# Editing a minibinder against a Lactococcus protein

The target is a glycerol-3-phosphate dehydrogenase C-terminal domain-containing protein from Lactococcus.

Target sequence: MKIHGAKETTERERQNWLYVYGSDKGKILALQNEDSSLALPLHPKYEFTGSEVIWAVREEMAQTLDDVLARRIRALFLDARIAKEMAPKVAQLMAKEMGKDEAWEKEQVESFLALADGYILK

Starting binder: SRPLTDREIDRRFYRMMIELIRARPSLSREQIINRARAIQEFLDRNAPRGSEMYQEQSEDIERMRAVFGV

Predicted structure:
Amino acid sequence: MKIHGAKETTERERQNWLYVYGSDKGKILALQNEDSSLALPLHPKYEFTGSEVIWAVREEMAQTLDDVLARRIRALFLDARIAKEMAPKVAQLMAKEMGKDEAWEKEQVESFLALADGYILK
Amino acid sequence: SRPLTDREIDRRFYRMMIELIRARPSLSREQIINRARAIQEFLDRNAPRGSEMYQEQSEDIERMRAVFGV
Repeated sequence: MKIHGAKETTERERQNWLYVYGSDKGKILALQNEDSSLALPLHPKYEFTGSEVIWAVREEMAQTLDDVLARRIRALFLDARIAKEMAPKVAQLMAKEMGKDEAWEKEQVESFLALADGYILK
Repeated sequence: SRPLTDREIDRRFYRMMIELIRARPSLSREQIINRARAIQEFLDRNAPRGSEMYQEQSEDIERMRAVFGV
């Protein structure tokens, strides 16, 4: 079934975005009206945005970086290398939203990188 | 009882996937296979066959098996 890389991955990301969020898609995009920087891509390869991170924290009760990258936006399962590259920026967005400090950010990134390393094809 | 919503299925499915990934270093090959099968069985019972969710989550199980060599 899944043999091809970026194209199939991109299509799957869009499908996940639609069915996971359902009618909430518009509400997630509306967060960009509060802060236009939330429209910026978290990574050049995929269409993940900061508004998805903020939505996960505010409305989906995400409390950890794993919650966001593995359970909510699922970047880990789409492309673990990209998820690792996004991790510092996502943690920074979460920390700002949740009132956490830089030590929390470092702990979250370290924990997520360990999870991602356990999943990467060698 | 009441069918699970797509969101509930999705949340439980990826929770099981993450738990297996974190437990993997302490599991035998057979234990990994059995847990992956249990995740597929959860999906088979709860997600509509032919849905995008069923297809995509089944592919995630297949990819996980490839990563773990099972």

All structures and binding outcomes here are computational predictions, and none has been measured.

## 1. Glutamate 52 to lysine

Our model estimates that changing binder glutamate 52 to lysine diminishes binding. Glu52, in helix 3, rests against target Gln15, while the lysine variant cannot be placed reliably. Positive charge may be unwelcome near target Arg12 and Arg14, but that is only an inference.

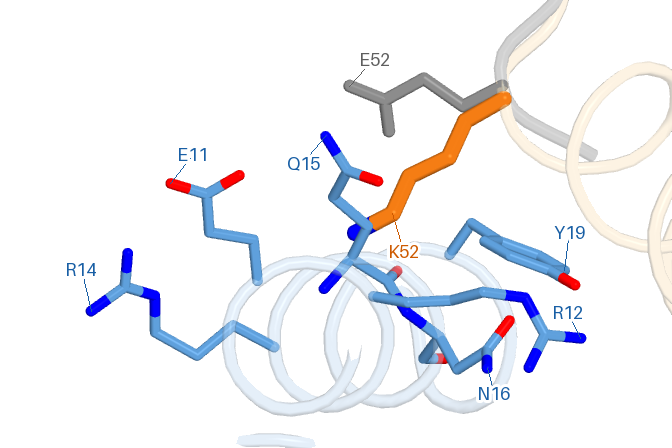
Glutamate 52 (gray) to lysine (orange), overlaid on the earlier pose, with target residues including Arg12, Arg14 and Gln15 in blue. Only one of the repeated predictions is pictured each time, with dashes for its possible hydrogen bonds; the text follows the consensus of the predictions, so the two can differ.

## 2. Glutamate 62 to aspartate

The edit modeled here is glutamate 62 to aspartate, and it appears to leave binding unaffected. Neither side chain makes a lasting target contact from this helix 3 position. Glu62 stays.

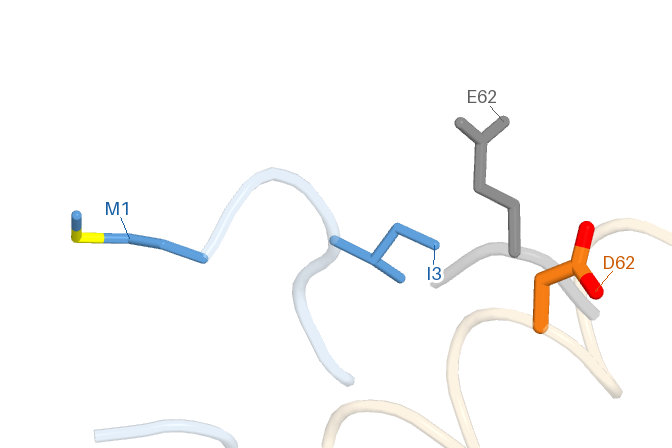
Glutamate 62 to aspartate, with target Met1 and Ile3.

## 3. Glutamine 55 to glutamate

With glutamine 55 changed to glutamate, this design is predicted to match the working design. Neither residue engages the target consistently. Binder Arg11 and Arg22 gain hydrogen bonds to the target backbone without apparent benefit, and the edit is dropped.

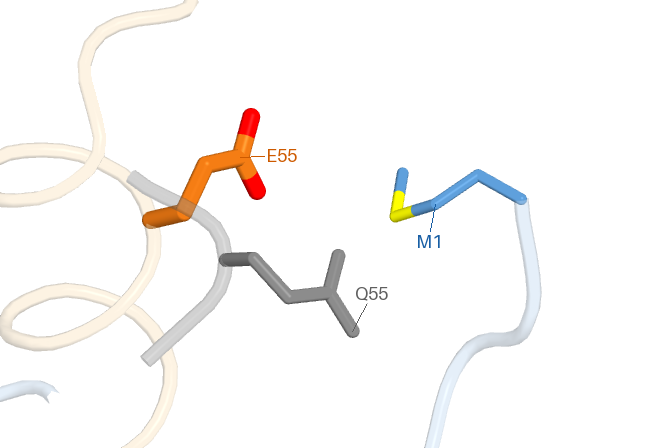
Glutamine 55 to glutamate, with target Met1.

## 4. Arginine 11 to alanine

Against the target, the arginine 11 to alanine variant is predicted to perform worse than the working design. Arg11, in helix 1, forms a salt bridge with target Glu60 and lies against target Arg72 despite their like charges. The variant's placement is uncertain, but alanine probably removes these contacts while offering little in return.

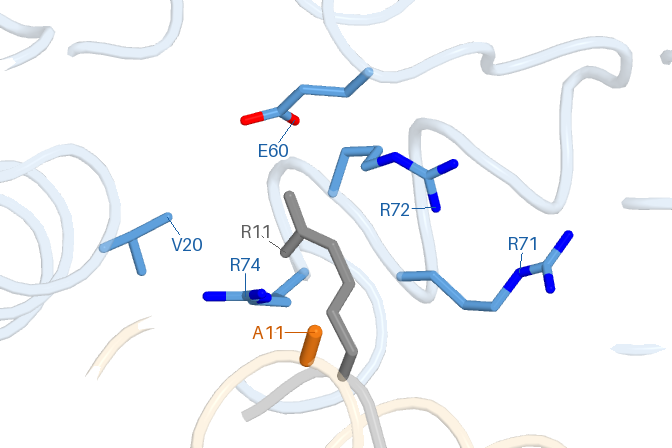
Arginine 11 to alanine, with target Glu60, Arg71 and Arg72.

## 5. Glutamate 59 to arginine

Our model estimates that glutamate 59 to arginine does not change binding. Binder Glu59 only grazes target Arg12, and arginine finds no steady partner, so the position seems peripheral. Binder Asp10 picks up a contact with target Tyr19, but the starting sequence remains the working design.

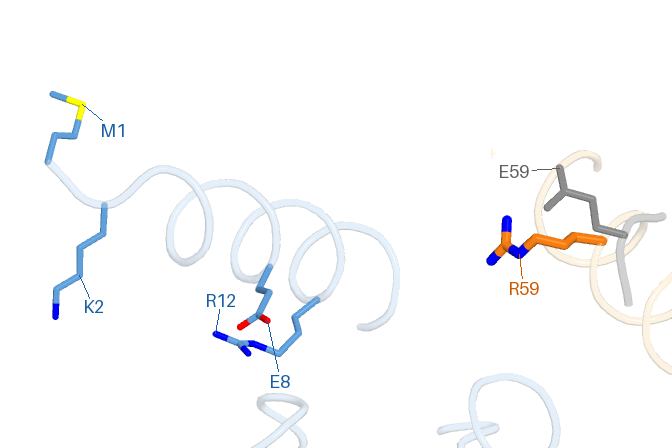
Glutamate 59 to arginine, with target Glu8 and Arg12.

## 6. Valine 67 to asparagine

Here we model valine 67 to asparagine, and it appears to enhance binding greatly. Val67, late in helix 3, touches target Tyr119 and Leu121, whereas asparagine keeps only Tyr119. The binder also shifts: its Arg7 gains a hydrogen bond to the backbone of target Glu59, and its Asp10 gains packing and a salt bridge with target Arg71.

The benefit may therefore come from reseating the whole interface as much as from the polar amide itself. This becomes the working design.

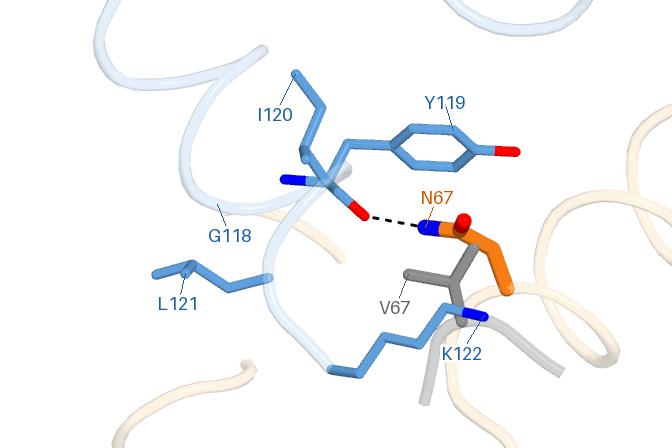
Valine 67 to asparagine, with target Tyr119 and Leu121.

## 7. Phenylalanine 68 to aspartate

With phenylalanine 68 changed to aspartate, the prediction falls far below the working design. Binder Phe68 leans on target Tyr119, and the variant has no dependable placement. A small, charged side chain is probably a poor substitute for aromatic packing.

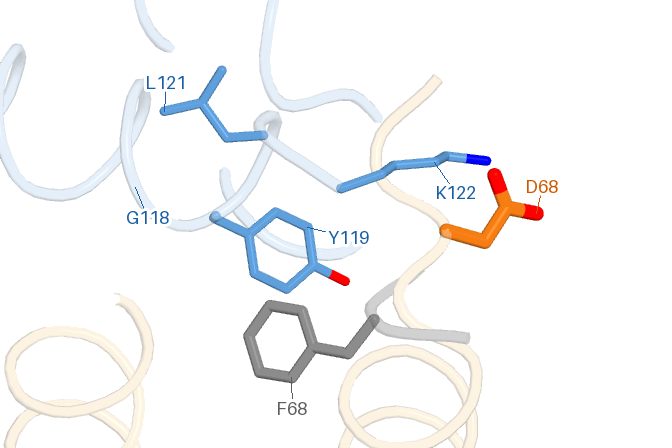
Phenylalanine 68 to aspartate, overlaid on the earlier pose, with target Tyr119 and Leu121.

## 8. Arginine 63 to glutamate

The arginine 63 to glutamate variant is computed to perform far worse than the working design. Binder Arg63 lies against target Phe77, close to the positive charge of target Arg74. Reversing the charge looks attractive on paper, yet glutamate forms no salt bridge, leaves Phe77 and merely brushes target Tyr119.

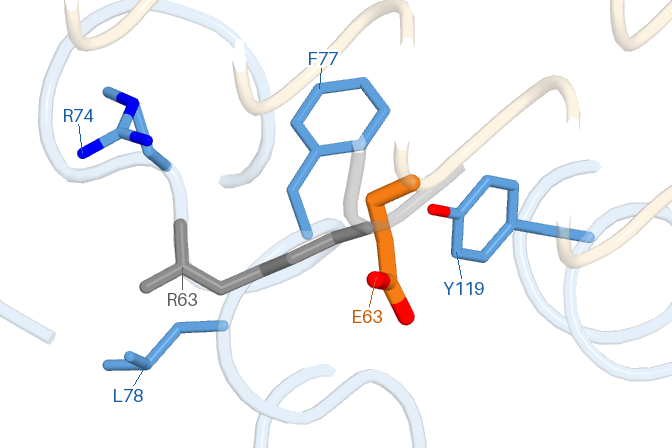
Arginine 63 to glutamate, with target Arg74, Phe77 and Tyr119.

## 9. Arginine 7 to lysine

Our model estimates that arginine 7 to lysine leaves binding about the same. Binder Arg7 hydrogen-bonds to the backbone of target Glu59 and pairs with target Glu60, while lysine only skims both. These bonds may contribute little, or keeping the positive charge may suffice. Arg7 stays.

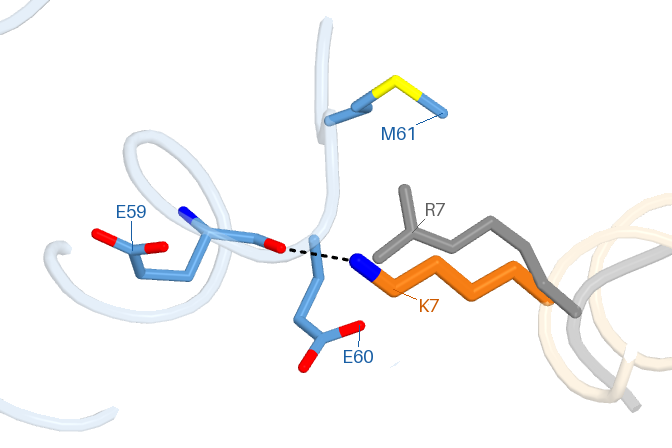
Arginine 7 to lysine, with target Glu59, Glu60 and Met61.

## 10. Asparagine 67 to glycine

Modeled in this case is asparagine 67 to glycine, which appears to impair binding severely. Binder Asn67 sits against target Tyr119, and with glycine the binding mode becomes uncertain. Glycine has no side chain to pack and tends to loosen helices, either of which could explain the loss.

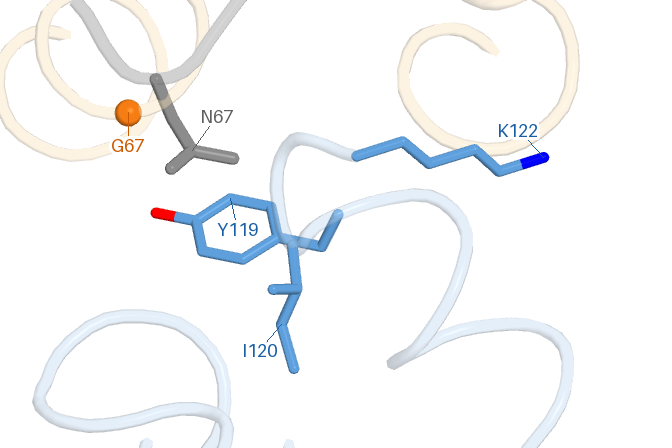
Asparagine 67 to glycine, with target Tyr119, Ile120 and Lys122.

## 11. Aspartate 10 to asparagine

With aspartate 10 changed to asparagine, this design is predicted to outperform the working design. Binder Asp10 forms salt bridges with target Arg71 and Arg72. Asparagine gives those up, but still packs against Arg71 and hydrogen-bonds to it.

The contacts alone do not explain the gain, though a neutral amide may cost less to pull out of water. Asn10 is carried forward with Asn67.

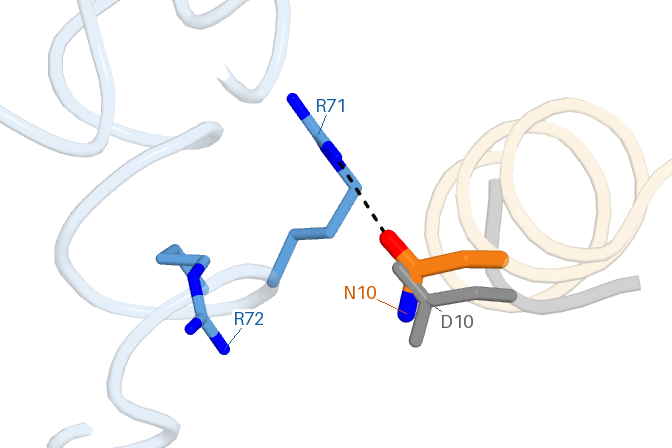
Aspartate 10 to asparagine, with target Arg71 and Arg72.

## 12. Arginine 11 to isoleucine

Against the target, the arginine 11 to isoleucine variant is predicted to do better than the working design. In the current pose, binder Arg11 lacks its earlier salt bridge and presses against the like-charged target Arg71. Isoleucine keeps that packing and adds target Met61.

It plausibly relieves repulsion while supplying nonpolar bulk that alanine lacks, although alanine was tried before the binder shifted. Ile11 joins the working design.

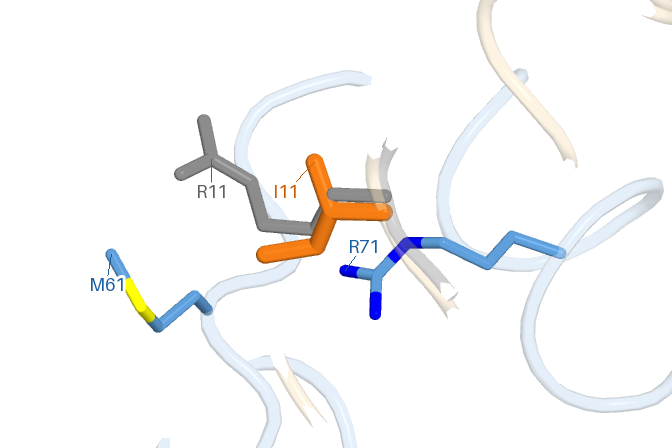
Arginine 11 to isoleucine, with target Met61 and Arg71.

## 13. Isoleucine 18 to valine

Our model estimates that isoleucine 18 to valine sharply diminishes binding. Ile18, in helix 1, fits against target Asp66, Ala70 and Leu115. With valine the binder moves, and this position meets target Arg71, Phe77 and Leu115.

Binder Arg7 trades target Glu59 and Met61 for Tyr21 and Arg72, and binder Asn10 loses its hydrogen bond to target Arg71. Isoleucine's extra carbon seems to help hold the helix in register.

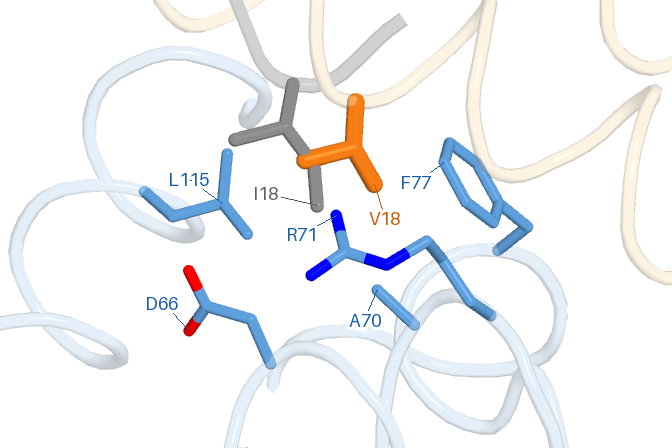
Isoleucine 18 to valine, with target Asp66, Ala70, Arg71, Phe77 and Leu115.

## 14. Aspartate 60 to glutamate

The modeled edit is aspartate 60 to glutamate, and it appears to weaken binding greatly. Asp60, in helix 3, forms a salt bridge with target Arg74 and contacts target Phe77. The variant cannot be positioned with confidence. Since the charge is unchanged, the added length is the likely problem.

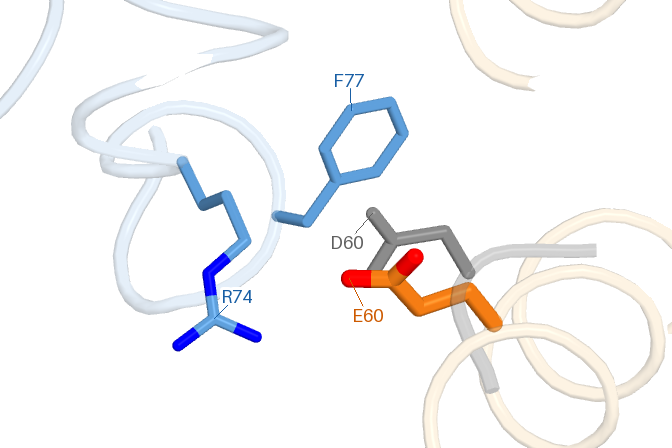
Aspartate 60 to glutamate, with target Arg74 and Phe77.

## 15. Arginine 63 to methionine

With arginine 63 changed to methionine, this design is predicted to underperform the working design. Methionine preserves the contact with target Phe77 and removes the like charge near target Arg74, so the contacts do not account for the decline. The retained packing may be why it costs less than glutamate.

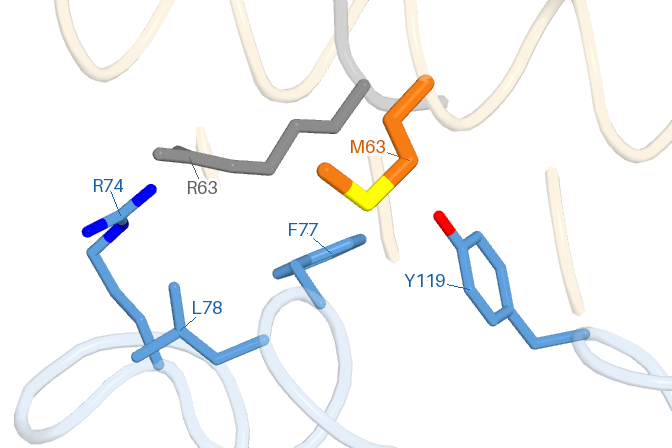
Arginine 63 to methionine, with target Arg74 and Phe77.

## 16. Arginine 63 to leucine

The arginine 63 to leucine variant is computed to perform worse than the working design. Like methionine, leucine still touches target Phe77, so nonpolar contact alone seems insufficient. Arginine's reach or flat guanidinium group may suit that ring better, and Arg63 stays.

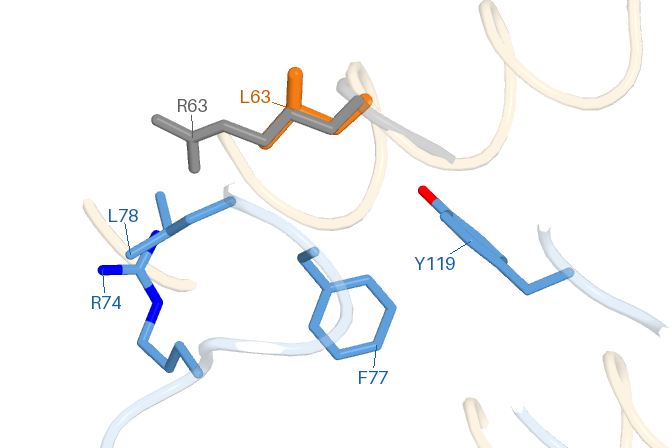
Arginine 63 to leucine, with target Arg74 and Phe77.

## The best design and what the predictions favor

The best design combines aspartate 10 to asparagine, arginine 11 to isoleucine and valine 67 to asparagine. It is predicted to bind far better than the start, with a confidently modeled interface.

Final binder: SRPLTDREINIRFYRMMIELIRARPSLSREQIINRARAIQEFLDRNAPRGSEMYQEQSEDIERMRANFGV

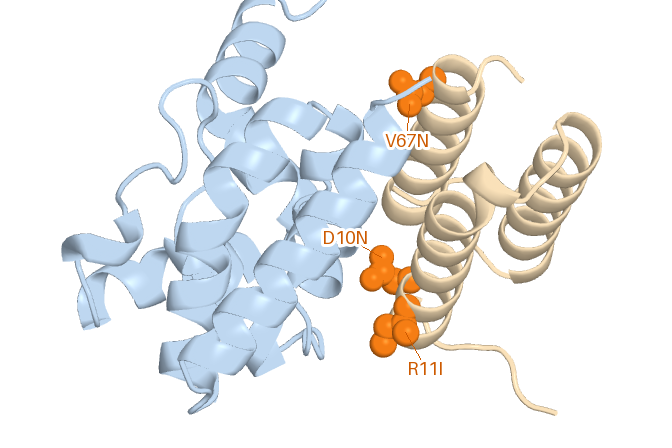
The final complex, with the target pale blue, the binder pale orange and the edited side chains as orange spheres.

On binder helix 1, the predictions favor neutral residues facing target Arg71: an amide at 10 and a branched hydrophobe at 11. They also favor isoleucine at 18, against target Ala70 and Leu115. Binder Tyr14, Met17 and Ile21 cover target Phe77, and binder Arg22 pairs with target Asp66, though no edit tests these positions.

On helix 3, they favor a short acid at 60 for target Arg74, arginine at 63 against target Phe77, and asparagine at 67 with an aromatic ring at 68 around target Tyr119. In the final model, Asn67 also hydrogen-bonds to that tyrosine's backbone.

Binder positions 7, 55, 59 and 62 tolerate the edits tried. The predictions argue against reversing the charge at 52 or 63, swapping Arg63 for a simple hydrophobe, stripping the side chain at 11 or 67, or putting an acid at 68. Even one carbon fewer at 18, or one more at 60, carries a large predicted cost.